The surface this binder covers is mostly helical, and it mixes two kinds of chemistry. Greasy and aromatic side chains form a hollow, while arginines and lysines are scattered around and between them. A good partner has to fill the first and get along with the second. The target is the 5'-3' exonuclease alpha-helical arch N-terminal domain-containing protein from *Helicobacter pylori*, and the binder is an 81-residue minibinder built from three helices.

Nothing here was measured: the structures, the contacts and every verdict on binding are computational inferences.

Target: MDIDCVIPNIVRRLLSNKTLPKRFAAYSLQEVGIIFLTTQILSIMRKTRCSKTLFFITRGRESFRYQLCDHYKQKRHQFDEDFRSLLKALKIALVEKYPLKKGAKIQGEHCFEYEADDIISFYKKKDPNNYVIASMDKDILYSNRGSHFNLKTNAFLM

Starting design: MFDKSQEEFALEALIDVLQALKKLLENSPDYLSDKEKKEAKELIESLKYIIEKYKKGKVSLESMYDLIDEFNKFFFELIDS

Co-folded model of the target and the binder:
């Protein structure tokens, strides 16, 4: 599962709702985000009839665009700071909750040297009958033989 | 070295959802519409029922996933409102 495609969309939705922090006053946006990410993963496992999920998160790209934007007279947008902060927090917290662990039903890891879509393609090509590849990227979905799940359309394709 | 079953993982998620919905109604009732309050209360009662039946071994994984999917629909509507 390439969860790099899912987390930013959830972060944008959480930050775009101005009343949501008041509605969940006893919870941080990070805690709400982790609950929602967990239920999304379980929903995908149901739709694909998978008993386990292995997810990957690409690291090291969050700050690069942020630094370039400040160079050209644009004021730093508070939403961009909040987006980057919550995105990083959710990426860290999800792996802390679901680390790589033998026999765990939901597990994942950070990718520092490779992108998440390269790693999921490696696992699918190595064992195509035992993995369903989940991505928003059509090139990743169509370049790998076998069953896949389109994270953009929520469609399971065999 | 005992692995959690899919039922145990789904149960943990349902318990987290139940606690979140209870706190939503307790701490923020004035920020919810009458429809949102009604849906949250209905979800809470369904969650309590399924969790109690799970302790007695009387719940299918399919019924647990039905509630997970109901929560996802409710939450999408909540954050899009």
């Amino acid at each position: 599962m390439d969860i790099d495609c899912v987390i930013p969309n959830i972060v944008r939705r959480l930050l775009s709702n101005k009343t949501l922090p008041k509605r969940f006053a006893a919870y941080s946006l990070q805690e709400v985000g982790i609950i929602f990410l967990t239920t999304q993963i379980l929903s995908i496992m149901r739709k694909t009839r998978c008993s386990k999920t292995l997810f990957f998160i690409t690291r090291g790209r969050e700050s690069f665009r942020y630094q370039l934007c400040d160079h050209y007279k644009q004021k730093r947008h508070q939403f961009d700071e909040d987006f980057r902060s919550l995105l990083k927090a959710l990426k860290i917290a999800l792996v802390e909750k679901y680390p790589l662990k033998k026999g765990a039903k939901i597990q994942g890891e950070h990718c520092f040297e490779y992108e998440a879509d390269d790693i999921i393609s490696f696992y699918k090509k190595k064992d195509p009958n035992n993995y369903v590849i989940a991505s928003m990227d059509k090139d990743i979905l169509y370049s790998n033989r076998g069953s896949h799940f389109n994270l953009k359309t929520n469609a399971f394709l065999m | 070295m005992f692995d959690k079953s899919q039922e145990e993982f789904a149960l943990e998620a349902l318990i987290d959802v139940l606690q979140a919905l209870k706190k939503l109604l307790e701490n923020s009732p004035d920020y919810l519409s009458d429809k949102e309050k009604k849906e949250a209360k209905e979800l809470i009662e369904s969650l309590k029922y399924i969790i109690e039946k799970y302790k007695k071994g009387k719940v299918s994984l399919e019924s647990m996933y039905d509630l997970i999917d109901e929560f996802n629909k409710f939450f999408f509507e909540l954050i899009d409102s």

The starting design has no confidently modelled pose, so its contacts can't be read at the outset. Each step below changes the parent, meaning the best design so far, and a substitution is carried forward only if the prediction favors it.

## Step 1: F to Y at position 75

F75 lies on the binder's third helix, near its C-terminal end. The substitution to Y keeps the aromatic ring and adds a polar hydroxyl. What F75 touches is unknown at this point, because the parent's pose is uncertain.

The variant underperforms the parent in silico, so F75 stays. The new pose is no more certain than the old one, and the contacts can't explain the result. One possible inference is that the ring sits somewhere greasy, where a hydroxyl is unwelcome.

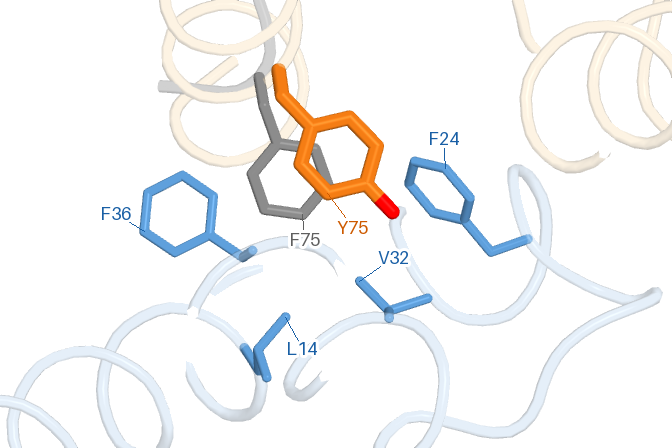
F75Y on the binder, with the old side chain in gray, the new one in orange and the target's L14, F24, V32 and F36 in blue. Throughout, dashed lines are the polar contacts of just the one model drawn; the text goes by what most predictions agree on, which may be fewer bonds.

## Step 2: F to Y at position 76

The next residue along the same helix gets the same substitution. F76 becomes Y, again gaining a hydroxyl on an aromatic ring, and again the parent offers no reliable view of what the old side chain touches.

This time the variant comes out ahead in the prediction, and Y76 is carried forward. The model now has a readable pose, in which Y76 lies against the target's R13, F36 and Q40 and hydrogen-bonds to Q40. A tyrosine probably suits this mixed spot because its ring can rest on F36 while its hydroxyl has polar company.

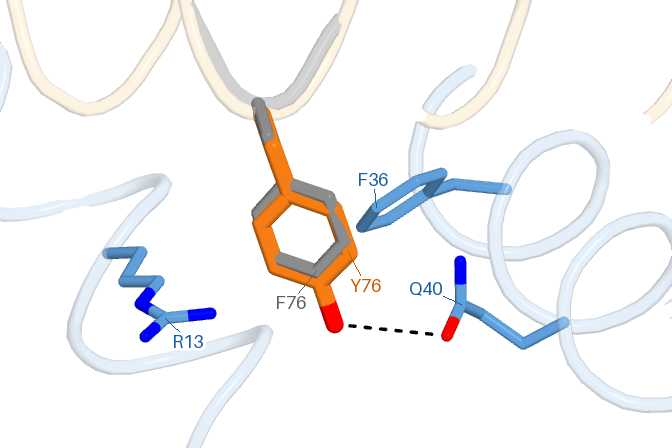
F76Y on the binder, beside the target's R13, F36 and Q40.

## Step 3: F to I at position 75

Position 75 comes up again, now with a pose to read. In the new parent, F75 is packed among four greasy target residues: L14, F24, V32 and F36. The substitution to I keeps the side chain hydrophobic but removes the aromatic ring.

The predicted effect is negative, and F75 stays in place. The variant also loses the confident pose, so its own contacts can't be listed. The likely reason is that isoleucine, smaller and not aromatic, fills this pocket less well than phenylalanine.

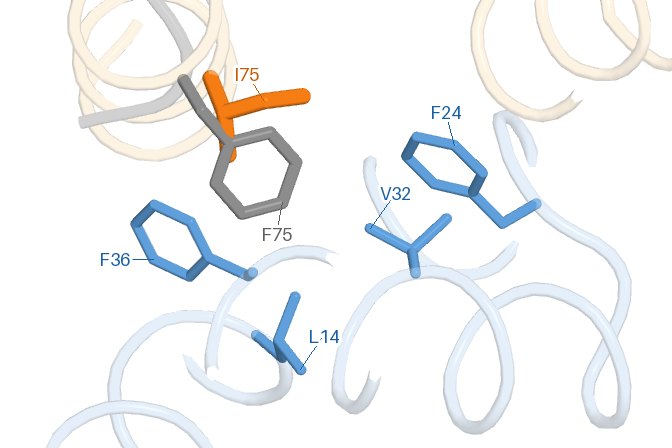
F75I on the binder, at the pocket formed by the target's L14, F24, V32 and F36.

## Step 4: A to L at position 20

A20 sits on the binder's first helix. In the parent its small side chain meets only the target's Y27, and its backbone hydrogen-bonds to Y27 as well. The substitution to L adds a good deal of hydrophobic bulk.

It outperforms the parent in silico, and L20 is carried forward. The leucine reaches F24 and I35 as well as Y27. Elsewhere, the backbone of the binder's S81 gains a hydrogen bond to the target's N17, while the binder's F71 loses its contact with I35. The gain plausibly comes from the larger side chain covering greasy surface that alanine left open.

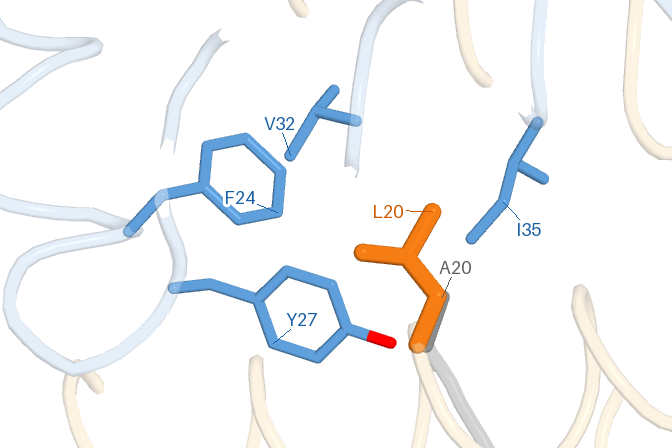
A20L on the binder, facing the target's F24, Y27, V32 and I35.

## Step 5: I to V at position 79

I79, near the end of the third helix, rests on the target's R13 and L20, and its backbone hydrogen-bonds to N17. The substitution to V trims the side chain by one carbon.

The prediction sees no real difference, and I79 remains. Every listed contact survives the change, including the backbone hydrogen bond. Two branched, hydrophobic residues of similar size seem to do the same job here.

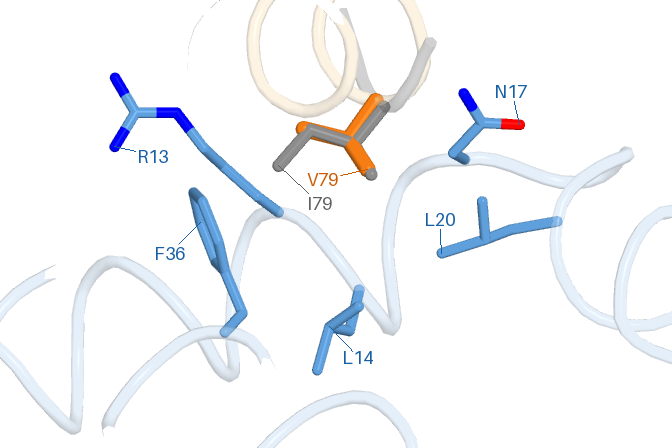
I79V on the binder, near the target's R13, L14, N17, L20 and F36.

## Step 6: M to Y at position 1

M1 is the first residue of the chain, in a loop, and has no lasting contact with the target. The substitution to Y puts a large aromatic side chain there.

The variant comes out behind in the prediction, so M1 is kept. Y1 finds no steady partner on the target either, and the contacts give no explanation for the drop.

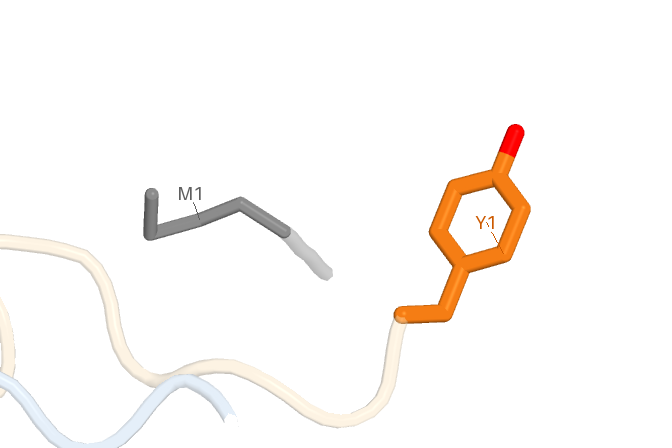
M1Y on the binder, with the old binder laid onto the new pose and no target residue close enough to be drawn.

## Step 7: L to N at position 24

L24 is on the first helix, one turn beyond L20, and touches the target's R23 and F24. The substitution to N exchanges a greasy side chain for a shorter, polar one.

Parent and variant are level in silico, and L24 stays. N24 keeps its contact with F24 but gives up the one with R23. Perhaps this spot is only partly greasy, so that polarity costs little.

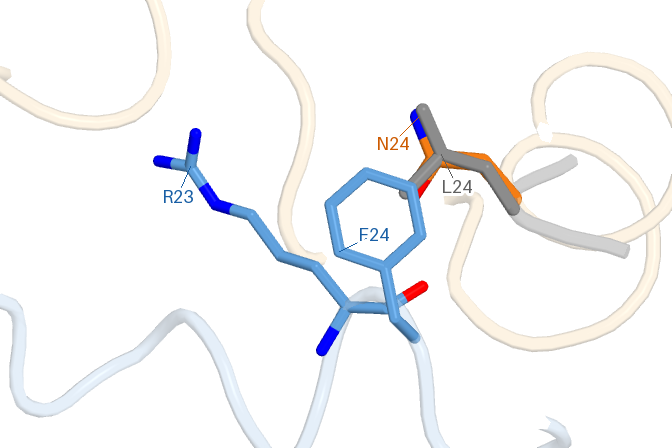
L24N on the binder, beside the target's R23 and F24.

## Step 8: F to V at position 9

F9 lies near the start of the first helix, at the other end of the interface from L24. It packs against the target's Y98 and K105. The substitution to V replaces a big aromatic ring with a compact, branched side chain.

The predicted effect is positive, and V9 joins the parent. The contact with Y98 disappears, K105 is kept, and I106 becomes a new neighbor. Around it, the binder's K4 gains a backbone hydrogen bond to K105, and Q6 now touches K105 too. A smaller side chain may let this end of the helix settle more closely on the target.

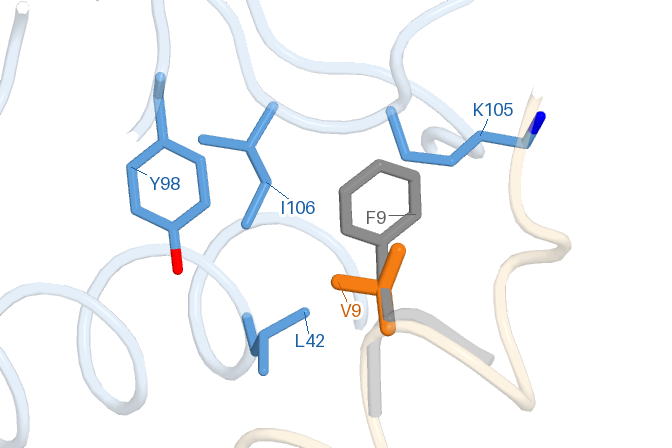
F9V on the binder, near the target's L42, Y98, K105 and I106.

## Step 9: L to I at position 20, with Y to V at position 65

Two substitutions arrive together. L20, the leucine from step 4, touches the target's F24, Y27 and I35, and it becomes I. Y65, on the third helix, packs on L42 and R46 and makes a backbone hydrogen bond to R46, and it becomes V.

The pair underperforms in silico, and neither change is kept. I20 loses Y27, while V65 loses both L42 and the backbone hydrogen bond, keeping only its packing on R46. K4's backbone hydrogen bond to K105 goes as well. Lost contact at both sites fits the result, but the step can't say which substitution matters more.

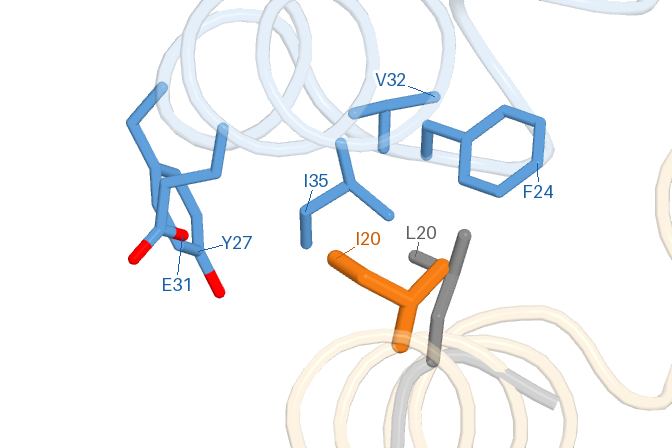
L20I on the binder, one of this step's two substitutions, facing the target's F24, Y27, E31, V32 and I35.

## Step 10: N to Y at position 27

N27 is near the end of the first helix and only grazes the target's A26. The substitution to Y offers a much larger, aromatic side chain.

The two designs tie in the prediction, so N27 stays. Y27 on the binder does pack more firmly against the target's A26, but alanine is small and gives a big ring little to hold.

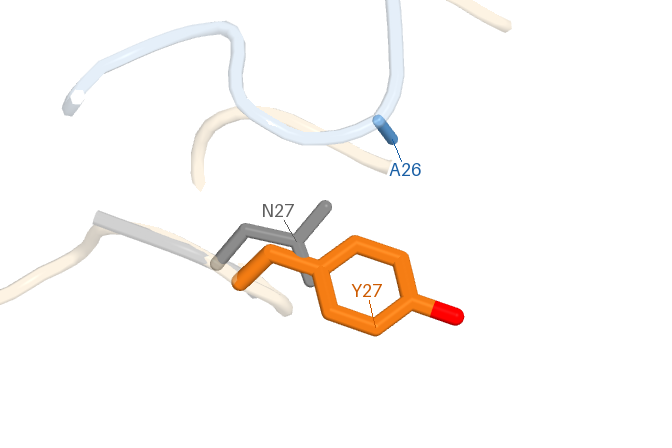
N27Y on the binder, next to the target's A26.

## Step 11: Q to L at position 6, with L to W at position 20

This is another double change, both on the first helix. Q6 packs on the target's S51 and K105, and it becomes L. L20, still in contact with F24, Y27 and I35, becomes W, the largest of the natural side chains.

The pair comes out ahead in the prediction, and both are carried forward. L6 keeps its old contacts and adds M45. W20 keeps its three and adds V32. The binder's N72 also gains contact with F36. There are losses too: K4's backbone hydrogen bond to K105, F75's contact with L14, and a backbone hydrogen bond from L78 to N17. Added hydrophobic contact at both positions is the plausible reason, though the credit can't be divided between them.

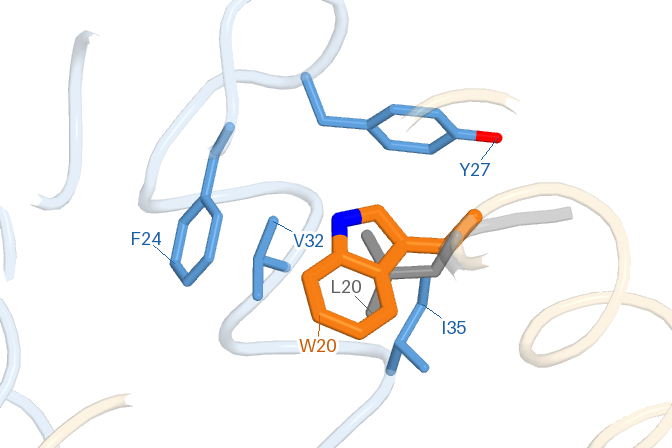
L20W on the binder, one of this step's two substitutions, among the target's F24, Y27, V32 and I35.

## Step 12: D to E at position 16

D16 sits one helical turn before W20. It forms a salt bridge with the target's K97 and also rests against I35. The substitution to E keeps the negative charge on a longer side chain.

The prediction barely distinguishes the two, and D16 remains. E16 holds the salt bridge but no longer touches I35. Keeping the charge opposite K97 may be what counts.

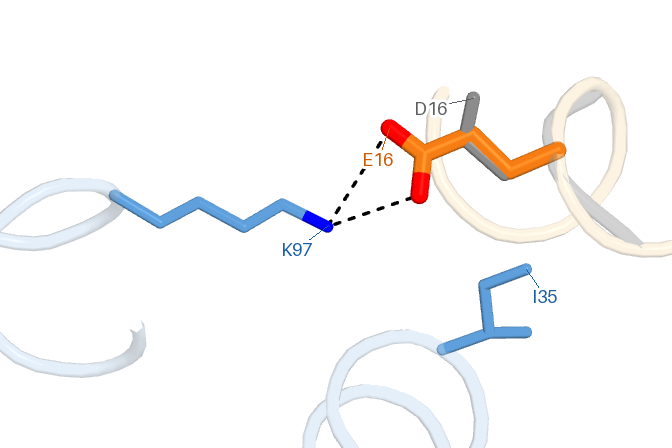
D16E on the binder, near the target's I35 and K97.

## Step 13: I to M at position 79

I79 still packs on the target's R13 and L20, with its backbone bonded to N17. After the shorter valine of step 5, this substitution tries M, which is longer and more flexible.

Again there is no meaningful predicted change, and I79 is retained. M79 adds L14 and F36 to the existing contacts, and the binder's F75 touches L14 again. The extra contacts bring no predicted benefit, a reminder that a longer contact list is not automatically a better interface.

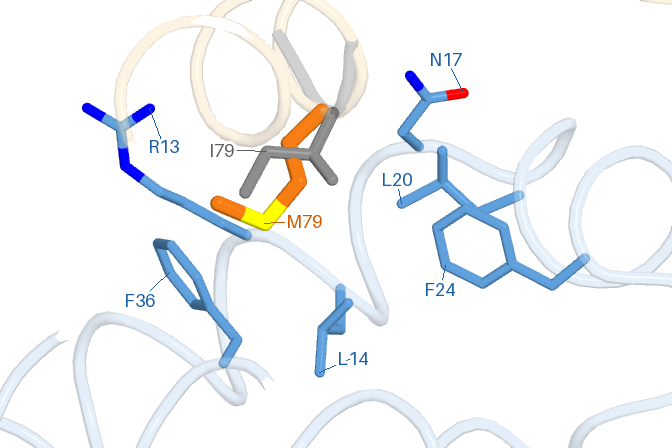
I79M on the binder, with the target's R13, L14, N17, L20, F24 and F36.

## Step 14: L to Q at position 24

In the current parent, L24 packs only on the target's F24. The substitution to Q makes the position polar, as N did in step 7, but with a longer side chain.

The outcome is another draw in silico, and L24 stays. Q24 keeps F24 and adds a hydrogen bond from its side chain to the backbone of R23, while the binder's N27 now packs on A26. The new hydrogen bond may simply offset the lost greasiness.

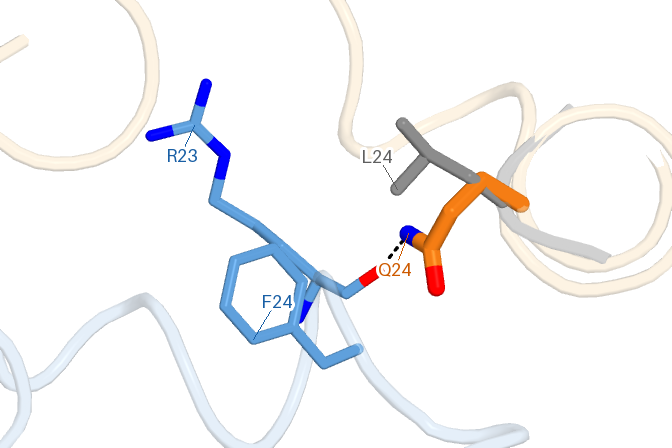
L24Q on the binder, beside the target's R23 and F24.

## Step 15: L to Q at position 24, with I to M at position 79

The substitutions of steps 13 and 14 are now combined. L24 starts from its contact with F24, and I79 from R13, L20 and the backbone hydrogen bond to N17.

Together they leave the prediction essentially where it was, and the parent is unchanged. Q24 and M79 make the same contacts they made separately, and F75 again reaches L14. The binder's S28, however, loses a side-chain hydrogen bond to the backbone of K22. Two neutral changes show no sign of adding up to a gain.

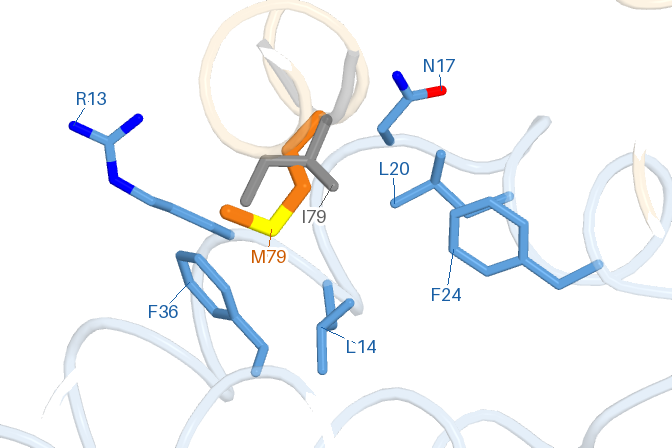
I79M on the binder, one of this step's two substitutions, with the target's R13, L14, N17, L20, F24 and F36.

## Step 16: L to A at position 11

L11 is on the first helix but has no steady contact with the target. The substitution to A cuts the side chain down to a stub.

Predicted binding holds steady, and L11 is kept. A11 doesn't touch the target either, which fits a position outside the interface.

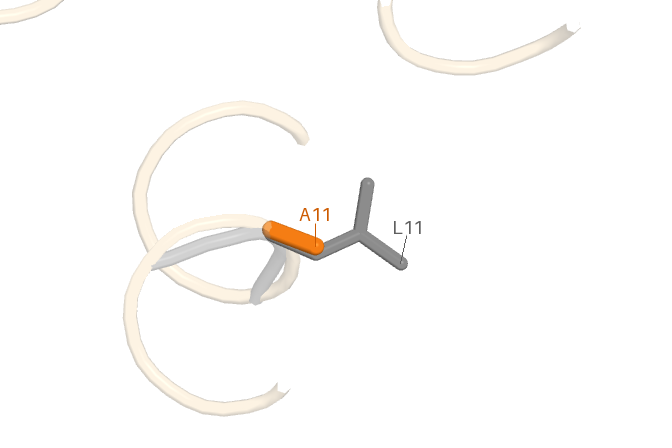
L11A on the binder, with no target residue close enough to be drawn.

## Step 17: Q to N at position 19

Q19, right beside W20 in sequence, only brushes the target's Y27. The substitution to N shortens the side chain and keeps the same polar group.

The variant matches the parent in silico, so Q19 remains. N19 has the same faint contact with Y27, and so little changes at the interface that a flat result is unsurprising.

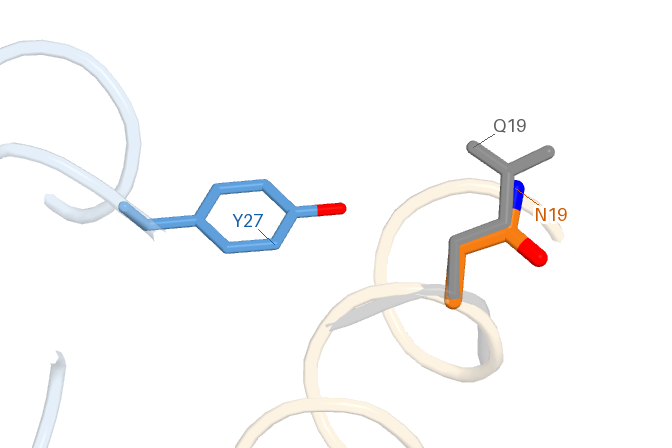
Q19N on the binder, near the target's Y27.

## Step 18: L to R at position 78

L78 lies on the third helix, close to its C-terminal end. Its side chain packs on the target's F24, and its backbone hydrogen-bonds to R23. The substitution to R brings in a long, positively charged side chain.

The predicted effect is negative, and L78 stays. R78 gives up both contacts and only skims N17 and L20. S28 loses its side-chain hydrogen bonds to the backbones of K22 and R23, and Y31 loses its packing on K22, though W20 and F71 both gain contact with F36. A charged side chain is probably a poor replacement for a greasy one beside F24.

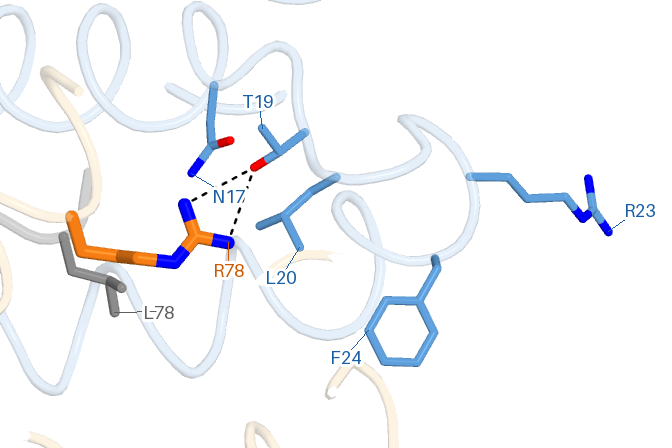
L78R on the binder, near the target's N17, T19, L20, R23 and F24.

## The final design

The best design is the parent from step 11, which carries F76Y, A20L and then L20W, F9V and Q6L. It comes out far ahead of the starting design in the prediction, with a confidently modelled interface.

Final design: MFDKSLEEVALEALIDVLQWLKKLLENSPDYLSDKEKKEAKELIESLKYIIEKYKKGKVSLESMYDLIDEFNKFFYELIDS

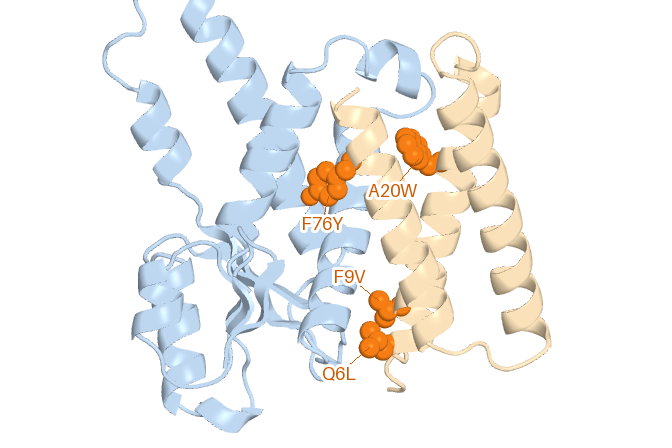
The whole final complex, with the target in pale blue, the binder in pale orange and the side chains that differ from the start as orange spheres.

## What this target wants from a binder

The predictions favor filling the greasy hollow first. Position 20 faces F24, Y27, V32 and I35. Leucine beats alanine there, and tryptophan does well, though it was tested only alongside Q6L. Position 75 wants phenylalanine: isoleucine falls behind, and so does tyrosine, although that was judged without a clear pose. Position 78 favors leucine against F24, and arginine is the thing to avoid.

At the rim, mixed chemistry pays. Tyrosine at position 76 can meet F36 and Q40 together. At the far end, near K105 and I106, compact valine at position 9 is preferred to phenylalanine, and leucine at position 6 looks promising, with the credit shared with W20. Y65 is best left alone, since its change to valine was part of a losing pair.

Other positions are forgiving. Position 79 accepts isoleucine, valine or methionine, position 24 accepts leucine, asparagine or glutamine, and position 16 works with either acid opposite K97. The target's basic residues invite more of the same: in the final model, E62, D66 and D69 pair with R46, E36 with R23, and D80 with R13. None of those acids was varied, so they are sensible to keep but unproven even in silico.

Effort is least likely to pay at positions 11, 19 and 27, where the substitutions tried change nothing in the prediction. Position 1 carries a caution: tyrosine there is predicted to hurt, for reasons the contacts don't show.